The target is a sporulation protein from Bacillota.

Target sequence: MSKIRKSPQKQTAIRAKEAFTESLRLPRDVMLGASILTLIGDTELLVENYRGILEYTQECILLQGKHTRIRIEGCCLKIVYYTNEDMKIAGKISGVRYL

Starting minibinder sequence: GEYIIDITEEFKKIKNREKFLLELFQIVDEVFDKYKALGKDVNIKVVIEKEEEKGKIIVIEKLNIVVEPKDEDVYKELKEKLDKLVEKYKKLEN

Computed backbone of the complex, before any changes:
Amino acid sequence: MSKIRKSPQKQTAIRAKEAFTESLRLPRDVMLGASILTLIGDTELLVENYRGILEYTQECILLQGKHTRIRIEGCCLKIVYYTNEDMKIAGKISGVRYL
Amino acid sequence: GEYIIDITEEFKKIKNREKFLLELFQIVDEVFDKYKALGKDVNIKVVIEKEEEKGKIIVIEKLNIVVEPKDEDVYKELKEKLDKLVEKYKKLEN
């Protein structure tokens, strides 16, 4: 293992621990593969780490996540763009449900 | 009742599915907005079926566009635009 840092003094070991801790400050949900939903007010929704689109209407967008389905409810909903991993939804968002 | 536009077989042949679906959603939005402005209470739903198998997504894709309740004007316009979209992608991806 990283035993080259091995001759570490106590101070070096503390710094290595702090650096490791800082590298683990990534959002836990990204590390676990969870879908990330970022609401900007009630008009824009960014979805990350989703697996697919199951249904689309302007009132309901149903997505497949890793372990759950995600139902986005509202009116005048529009998928502005999406890729394999990310999606932007605009409109008036009234709810998010996990199924 | 409802009208269903089933384009599953056409969808299976499309290579750039992400772009195709984005354009499909835009067509659905356009048709929905038009007829809602004309006072019709007609919903248009895109249904995409997938099958997932234990950590893998084995996708058996079915693509239906559902018009409910039945409305001939909405159906005809939607069908015409979706047919053109399918033909566009056949030419782009031949």

All structures and mutation effects described here are computational predictions, not measurements.

## Mutant 1: L22F/D29S/K45Q

On binder helix 2, L22 rests against target I79 and Y82, and D29 hydrogen-bonds to target Y56 and Q58. K45, on binder strand 2, meets target T57.

The binder with L22F/D29S/K45Q is predicted to fall far short of the starting design, which remains the parent sequence. No reliable binding pose emerges. Crowding by phenylalanine or loss of the aspartate's hydrogen bonds could contribute.

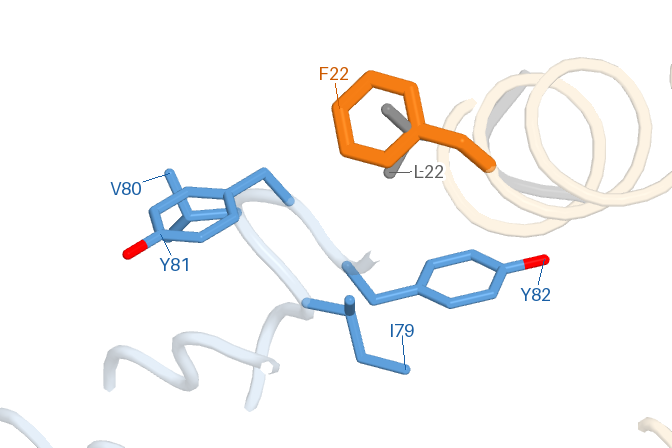
L22F overlaid on the parent's pose near target I79, V80, Y81 and Y82, with the old side chain gray, the new one orange and target residues blue. Only one of the repeated predictions is pictured each time, with dashes for its possible hydrogen bonds; the description keeps to bonds found in a majority of the models.

## Mutant 2: I44F/K50P

Both mutations lie on binder strand 2, where I44 grazes target Y56 and T57, and K50 lies against target L54.

In the modelled complex, I44F/K50P binds far less favorably than the parent sequence and is dropped. Its placement is uncertain. Proline may distort the strand, and phenylalanine may be too bulky.

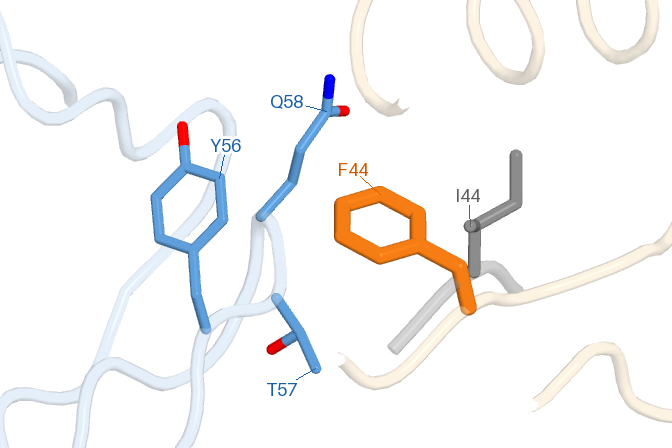
I44F beside target Y56, T57 and Q58.

## Mutant 3: R17Q/V67I

Binder R17, on helix 2, only brushes target Y82. V67, on strand 3, makes no lasting target contact.

When introduced into this binder, R17Q/V67I improves predicted binding, and the mutant becomes the parent sequence. Q17 still brushes target Y82 and I67 stays off the interface, so the contacts do not explain the gain.

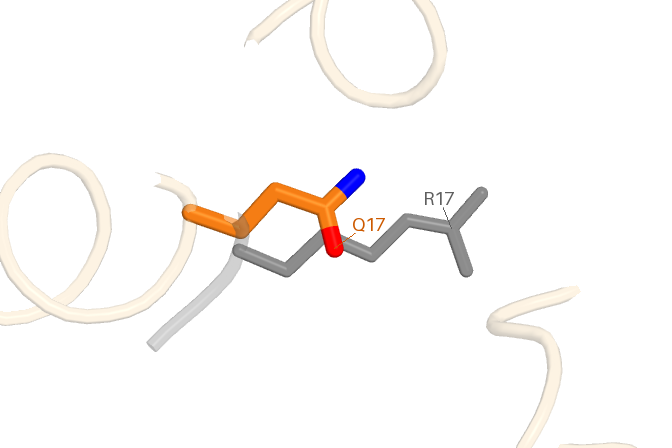
R17Q, with no target residue close enough to draw.

## Mutant 4: L21V/L22M

These neighboring leucines on binder helix 2 both press against target Y82, and L22 also reaches target I79.

The L21V/L22M variant shows greatly reduced predicted binding and is discarded. It has no dependable pose. Both replacements are hydrophobic, which suggests that this patch is sensitive to side-chain shape as well.

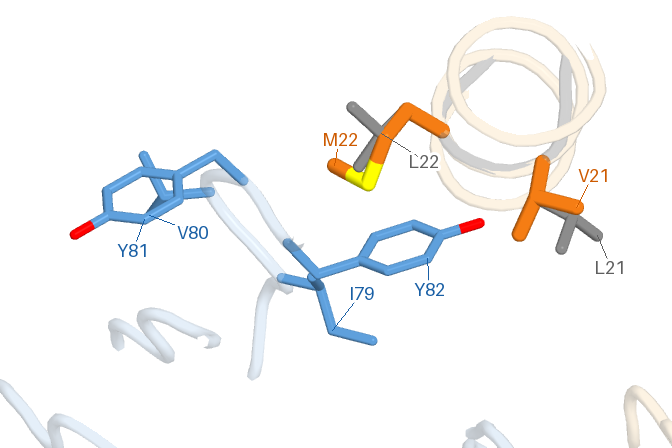
L21V/L22M overlaid on the parent's pose near target I79, V80, Y81 and Y82.

## Mutant 5: F25I/N43H

F25, on binder helix 2, nestles among target I53, Y56 and I79. N43, on strand 2, skims target T57.

The prediction for F25I/N43H is much poorer binding, so the parent sequence stands. I25 keeps target Y56 but loses both isoleucines, while H43 grazes target E59. The smaller side chain at 25 probably underfills a hydrophobic site, although N43H may share the blame.

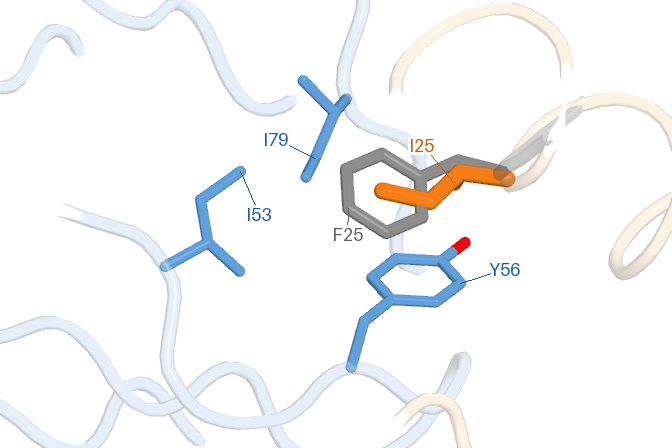
F25I near target I53, Y56 and I79, with the parent overlaid on the mutant's pose.

## Mutant 6: F32Y/N43S

Binder F32, on helix 2, leans on target Q58, while N43 lightly touches target T57.

Following F32Y/N43S, the complex shows improved predicted binding, and both mutations join the parent sequence. Y32 keeps the contact with target Q58 and adds a hydrogen bond to target E59, while S43 has no steady partner. Adding a hydroxyl while preserving the ring plausibly helps, though the two mutations are not tested separately.

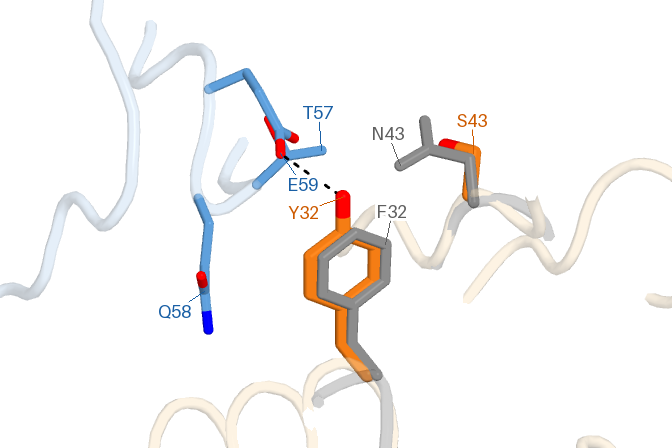
F32Y/N43S beside target T57, Q58 and E59.

## Mutant 7: I14L/K50L

I14 sits in a binder loop off the interface. Binder K50 now lies against target L54 and Q64.

The binder with I14L/K50L is predicted to underperform the parent sequence and is not kept. L50 retains both contacts and adds target G52, so the contacts offer no clear reason for the decline.

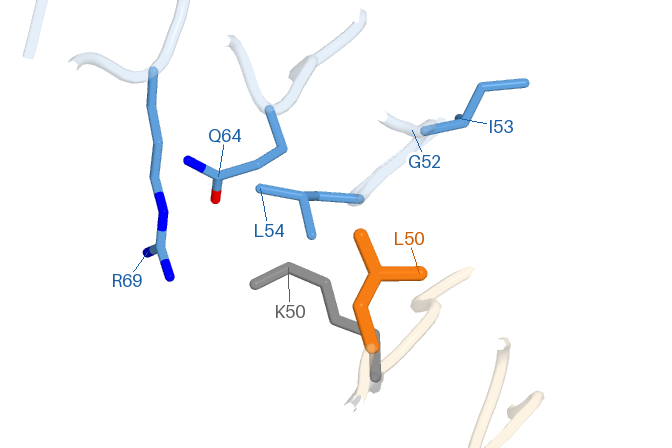
K50L among target G52, I53, L54, Q64 and R69.

## Mutant 8: T8S/I14L/V47L

Neither T8, on binder helix 1, nor I14 steadily touches the target. V47, on strand 2, grazes target L54.

In the modelled complex, T8S/I14L/V47L binds far less favorably than the parent sequence and is rejected. Binder L47 and K45 now meet target E55, and binder D33 gains a salt bridge to target K78, while binder D29 stops packing against target Q58. The interface may have shifted, but no single mutation can be blamed.

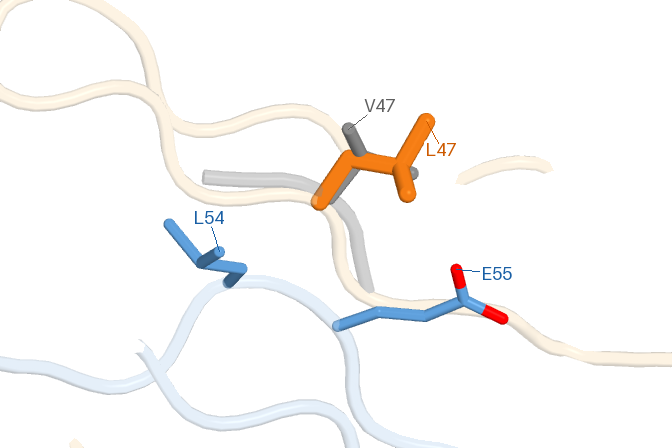
V47L beside target L54 and E55.

## Mutant 9: T8S/V47L

This mutant keeps binder I14 and changes only T8, off the interface, and V47, at the edge of target L54.

Introduced together, T8S/V47L severely impairs predicted binding and is also dropped. Binder L47 and K45 again meet target E55, and binder E18 gains a hydrogen bond to the backbone of target T83. These added contacts do not explain the loss, which evidently does not require I14L.

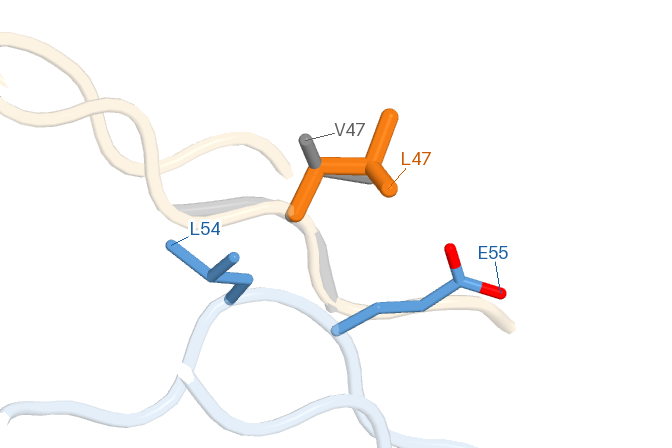
V47L in the double mutant, near target L54 and E55.

## Mutant 10: I14L/K50L/I57G

The pair from mutant 7 returns with I57G, on binder strand 3. Of the three original residues, only K50 steadily touches the target, at L54 and Q64.

The I14L/K50L/I57G variant shows improved predicted binding and becomes the parent sequence. L50 again contacts target G52, L54 and Q64. The only difference from mutant 7 is I57G, so it accounts for the reversal in this background. G57 has no steady target contact and may act indirectly, perhaps by letting the binder's strands settle differently.

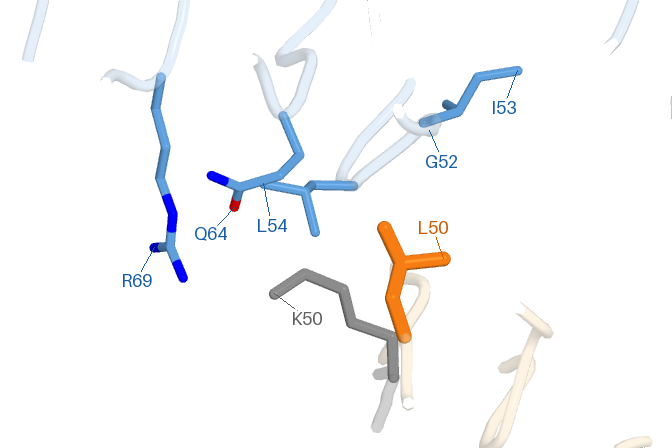
K50L in the triple mutant, among target G52, I53, L54, Q64 and R69.

## Mutant 11: D29A/Y32L/I48V

Binder D29 and Y32 hydrogen-bond to target Y56 and E59, respectively. I48, on strand 2, packs against target I53 and L54 and pairs with the latter's backbone.

For D29A/Y32L/I48V, the computed result is much poorer binding, and the parent sequence is retained. The complex cannot be modelled with confidence. Removing two hydrogen-bonding groups while trimming a hydrophobic contact probably takes away too much.

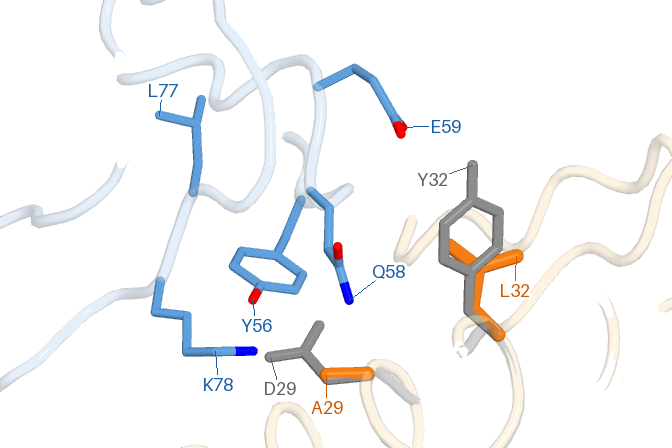
D29A/Y32L overlaid on the parent's pose near target Y56, Q58, E59, L77 and K78.

## Mutant 12: E18L/K45Y

E18, on binder helix 2, rests on target Y82 and hydrogen-bonds to the backbone of target T83. Binder K45 touches target T57 and now forms a salt bridge with target E55.

Following E18L/K45Y, predicted binding drops sharply, and neither mutation is kept. No trustworthy pose is found. A likely reason is that leucine cannot make side-chain hydrogen bonds and tyrosine cannot replace lysine's charge.

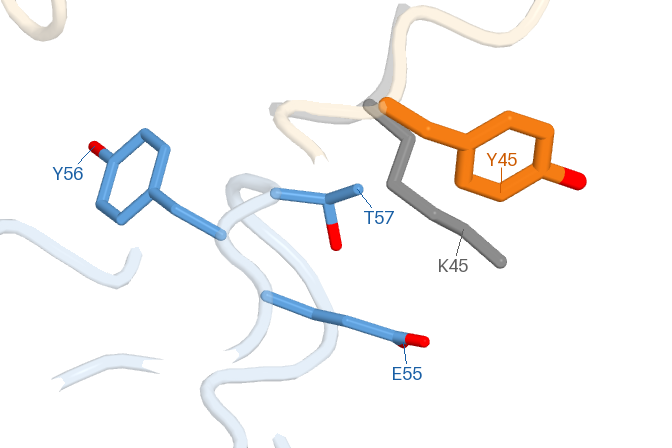
K45Y overlaid on the parent's pose near target E55, Y56 and T57.

## Mutant 13: V42I/V47L/K90E

Binder V42, in a loop, and K90, on helix 3, lack steady target contacts. V47 lightly touches target L54.

The binder with V42I/V47L/K90E roughly matches the parent sequence in predicted binding and does not replace it. L47 meets target E55, which loses its salt bridge to binder K45, possibly an even trade. V47L thus appears tolerable with these companions and this parent.

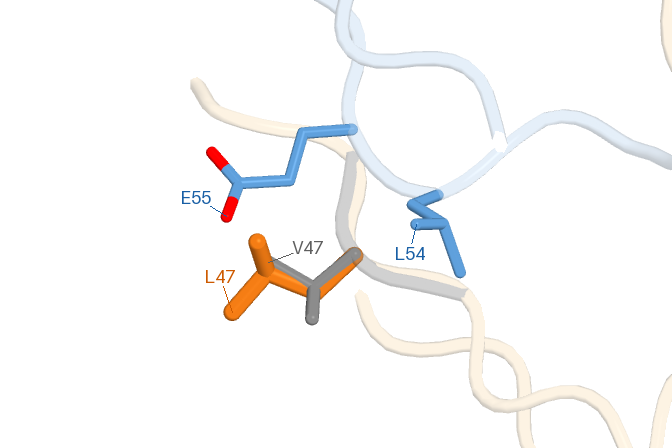
V47L next to target L54 and E55.

## Mutant 14: Y32L/L50F

Binder Y32 rests on target Q58 and hydrogen-bonds to target E59. Binder L50 covers target G52, L54 and Q64.

In the modelled complex, Y32L/L50F binds far less favorably than the parent sequence and is set aside. L32 loses the hydrogen bond, and F50 loses target G52. Binder K36 gains a salt bridge to target E59, while binder K45 loses its bridge to target E55. The losses seem to outweigh the gain, and either mutation could be responsible.

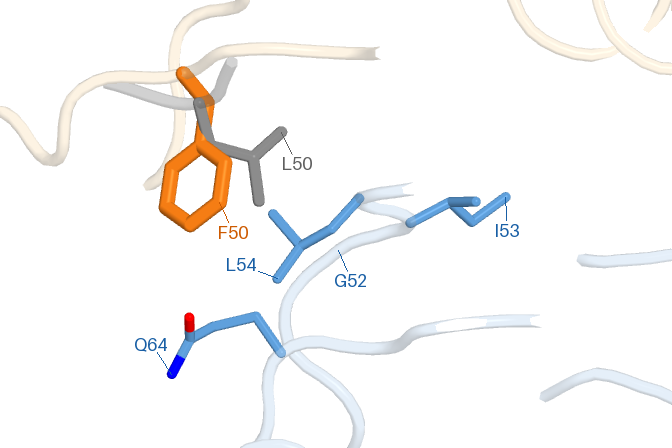
L50F beside target G52, I53, L54 and Q64.

## Mutant 15: F25R/I44S

Binder F25 occupies the patch formed by target I53, Y56 and I79, and binder I44 skims target Y56 and T57.

When introduced into this binder, F25R/I44S greatly impairs predicted binding and is discarded. Its pose is unresolved. Arginine's charge probably suits the hydrophobic patch poorly, and serine may weaken the binder's own packing.

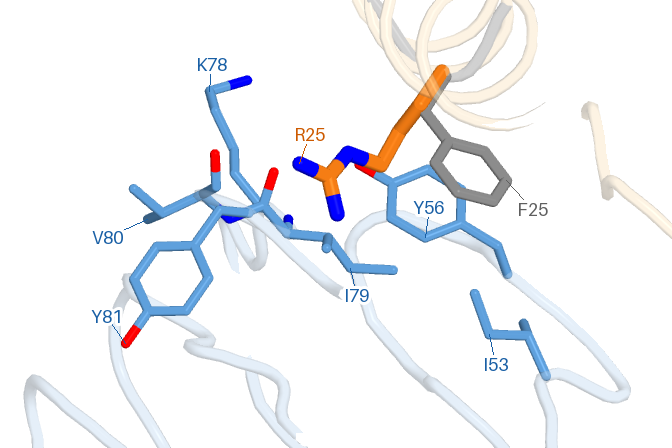
F25R overlaid on the parent's pose near target I53, Y56, K78, I79, V80 and Y81.

## Mutant 16: F25W/E52D

Binder F25, against target I53, Y56 and I79, changes along with E52, a strand 2 residue that forms a salt bridge with target R51.

The F25W/E52D variant shows much weaker predicted binding, leaving the parent sequence in place. No convincing pose emerges. Tryptophan may overfill the site, and the shorter aspartate may struggle to reach target R51.

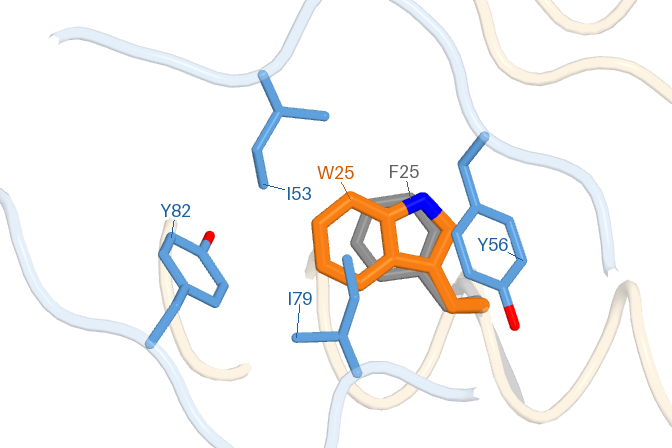
F25W overlaid on the parent's pose near target I53, Y56, I79 and Y82.

## What the predictions favor

The best design is mutant 10, which carries I14L/R17Q/F32Y/N43S/K50L/I57G/V67I. Its interface is confidently modelled, and it is predicted to bind far better than the starting design.

Final sequence: GEYIIDITEEFKKLKNQEKFLLELFQIVDEVYDKYKALGKDVSIKVVIELEEEKGKGIVIEKLNIVIEPKDEDVYKELKEKLDKLVEKYKKLEN

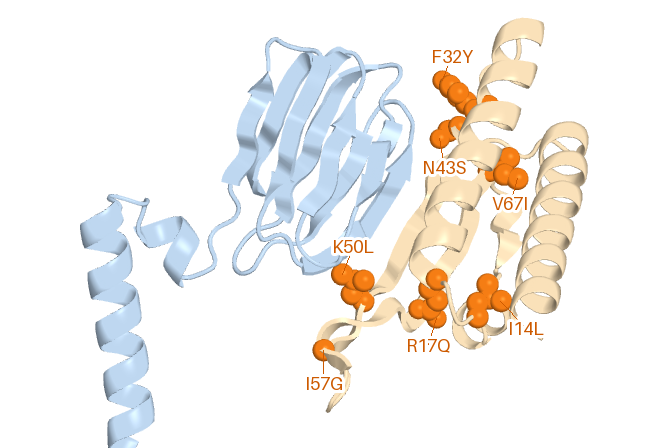
The final complex, with the target pale blue, the binder pale orange and side chains that differ from the start as orange spheres.

On binder helix 2, the predictions favor leucines at 21 and 22 against the target's I79/Y82 patch, and phenylalanine at 25 among target I53, Y56 and I79. Hydrogen bonds flank this hydrophobic center: binder E18, D29, Y32 and D33 reach target T83, Y56, E59 and Q58, respectively.

On binder strand 2, hydrophobic V46 and I48 pair backbone to backbone with target Y56 and L54, while binder K45 and E52 complement the charges of target E55 and R51. Leucine at binder position 50 is favored when accompanied by G57, a reminder that residues outside the interface matter too.

Because mutations come in groups, most individual preferences remain inferences. The predictions argue against resizing or charging binder F25, reshaping the leucine pair, removing the flanking polar groups, or placing proline or phenylalanine at binder position 50.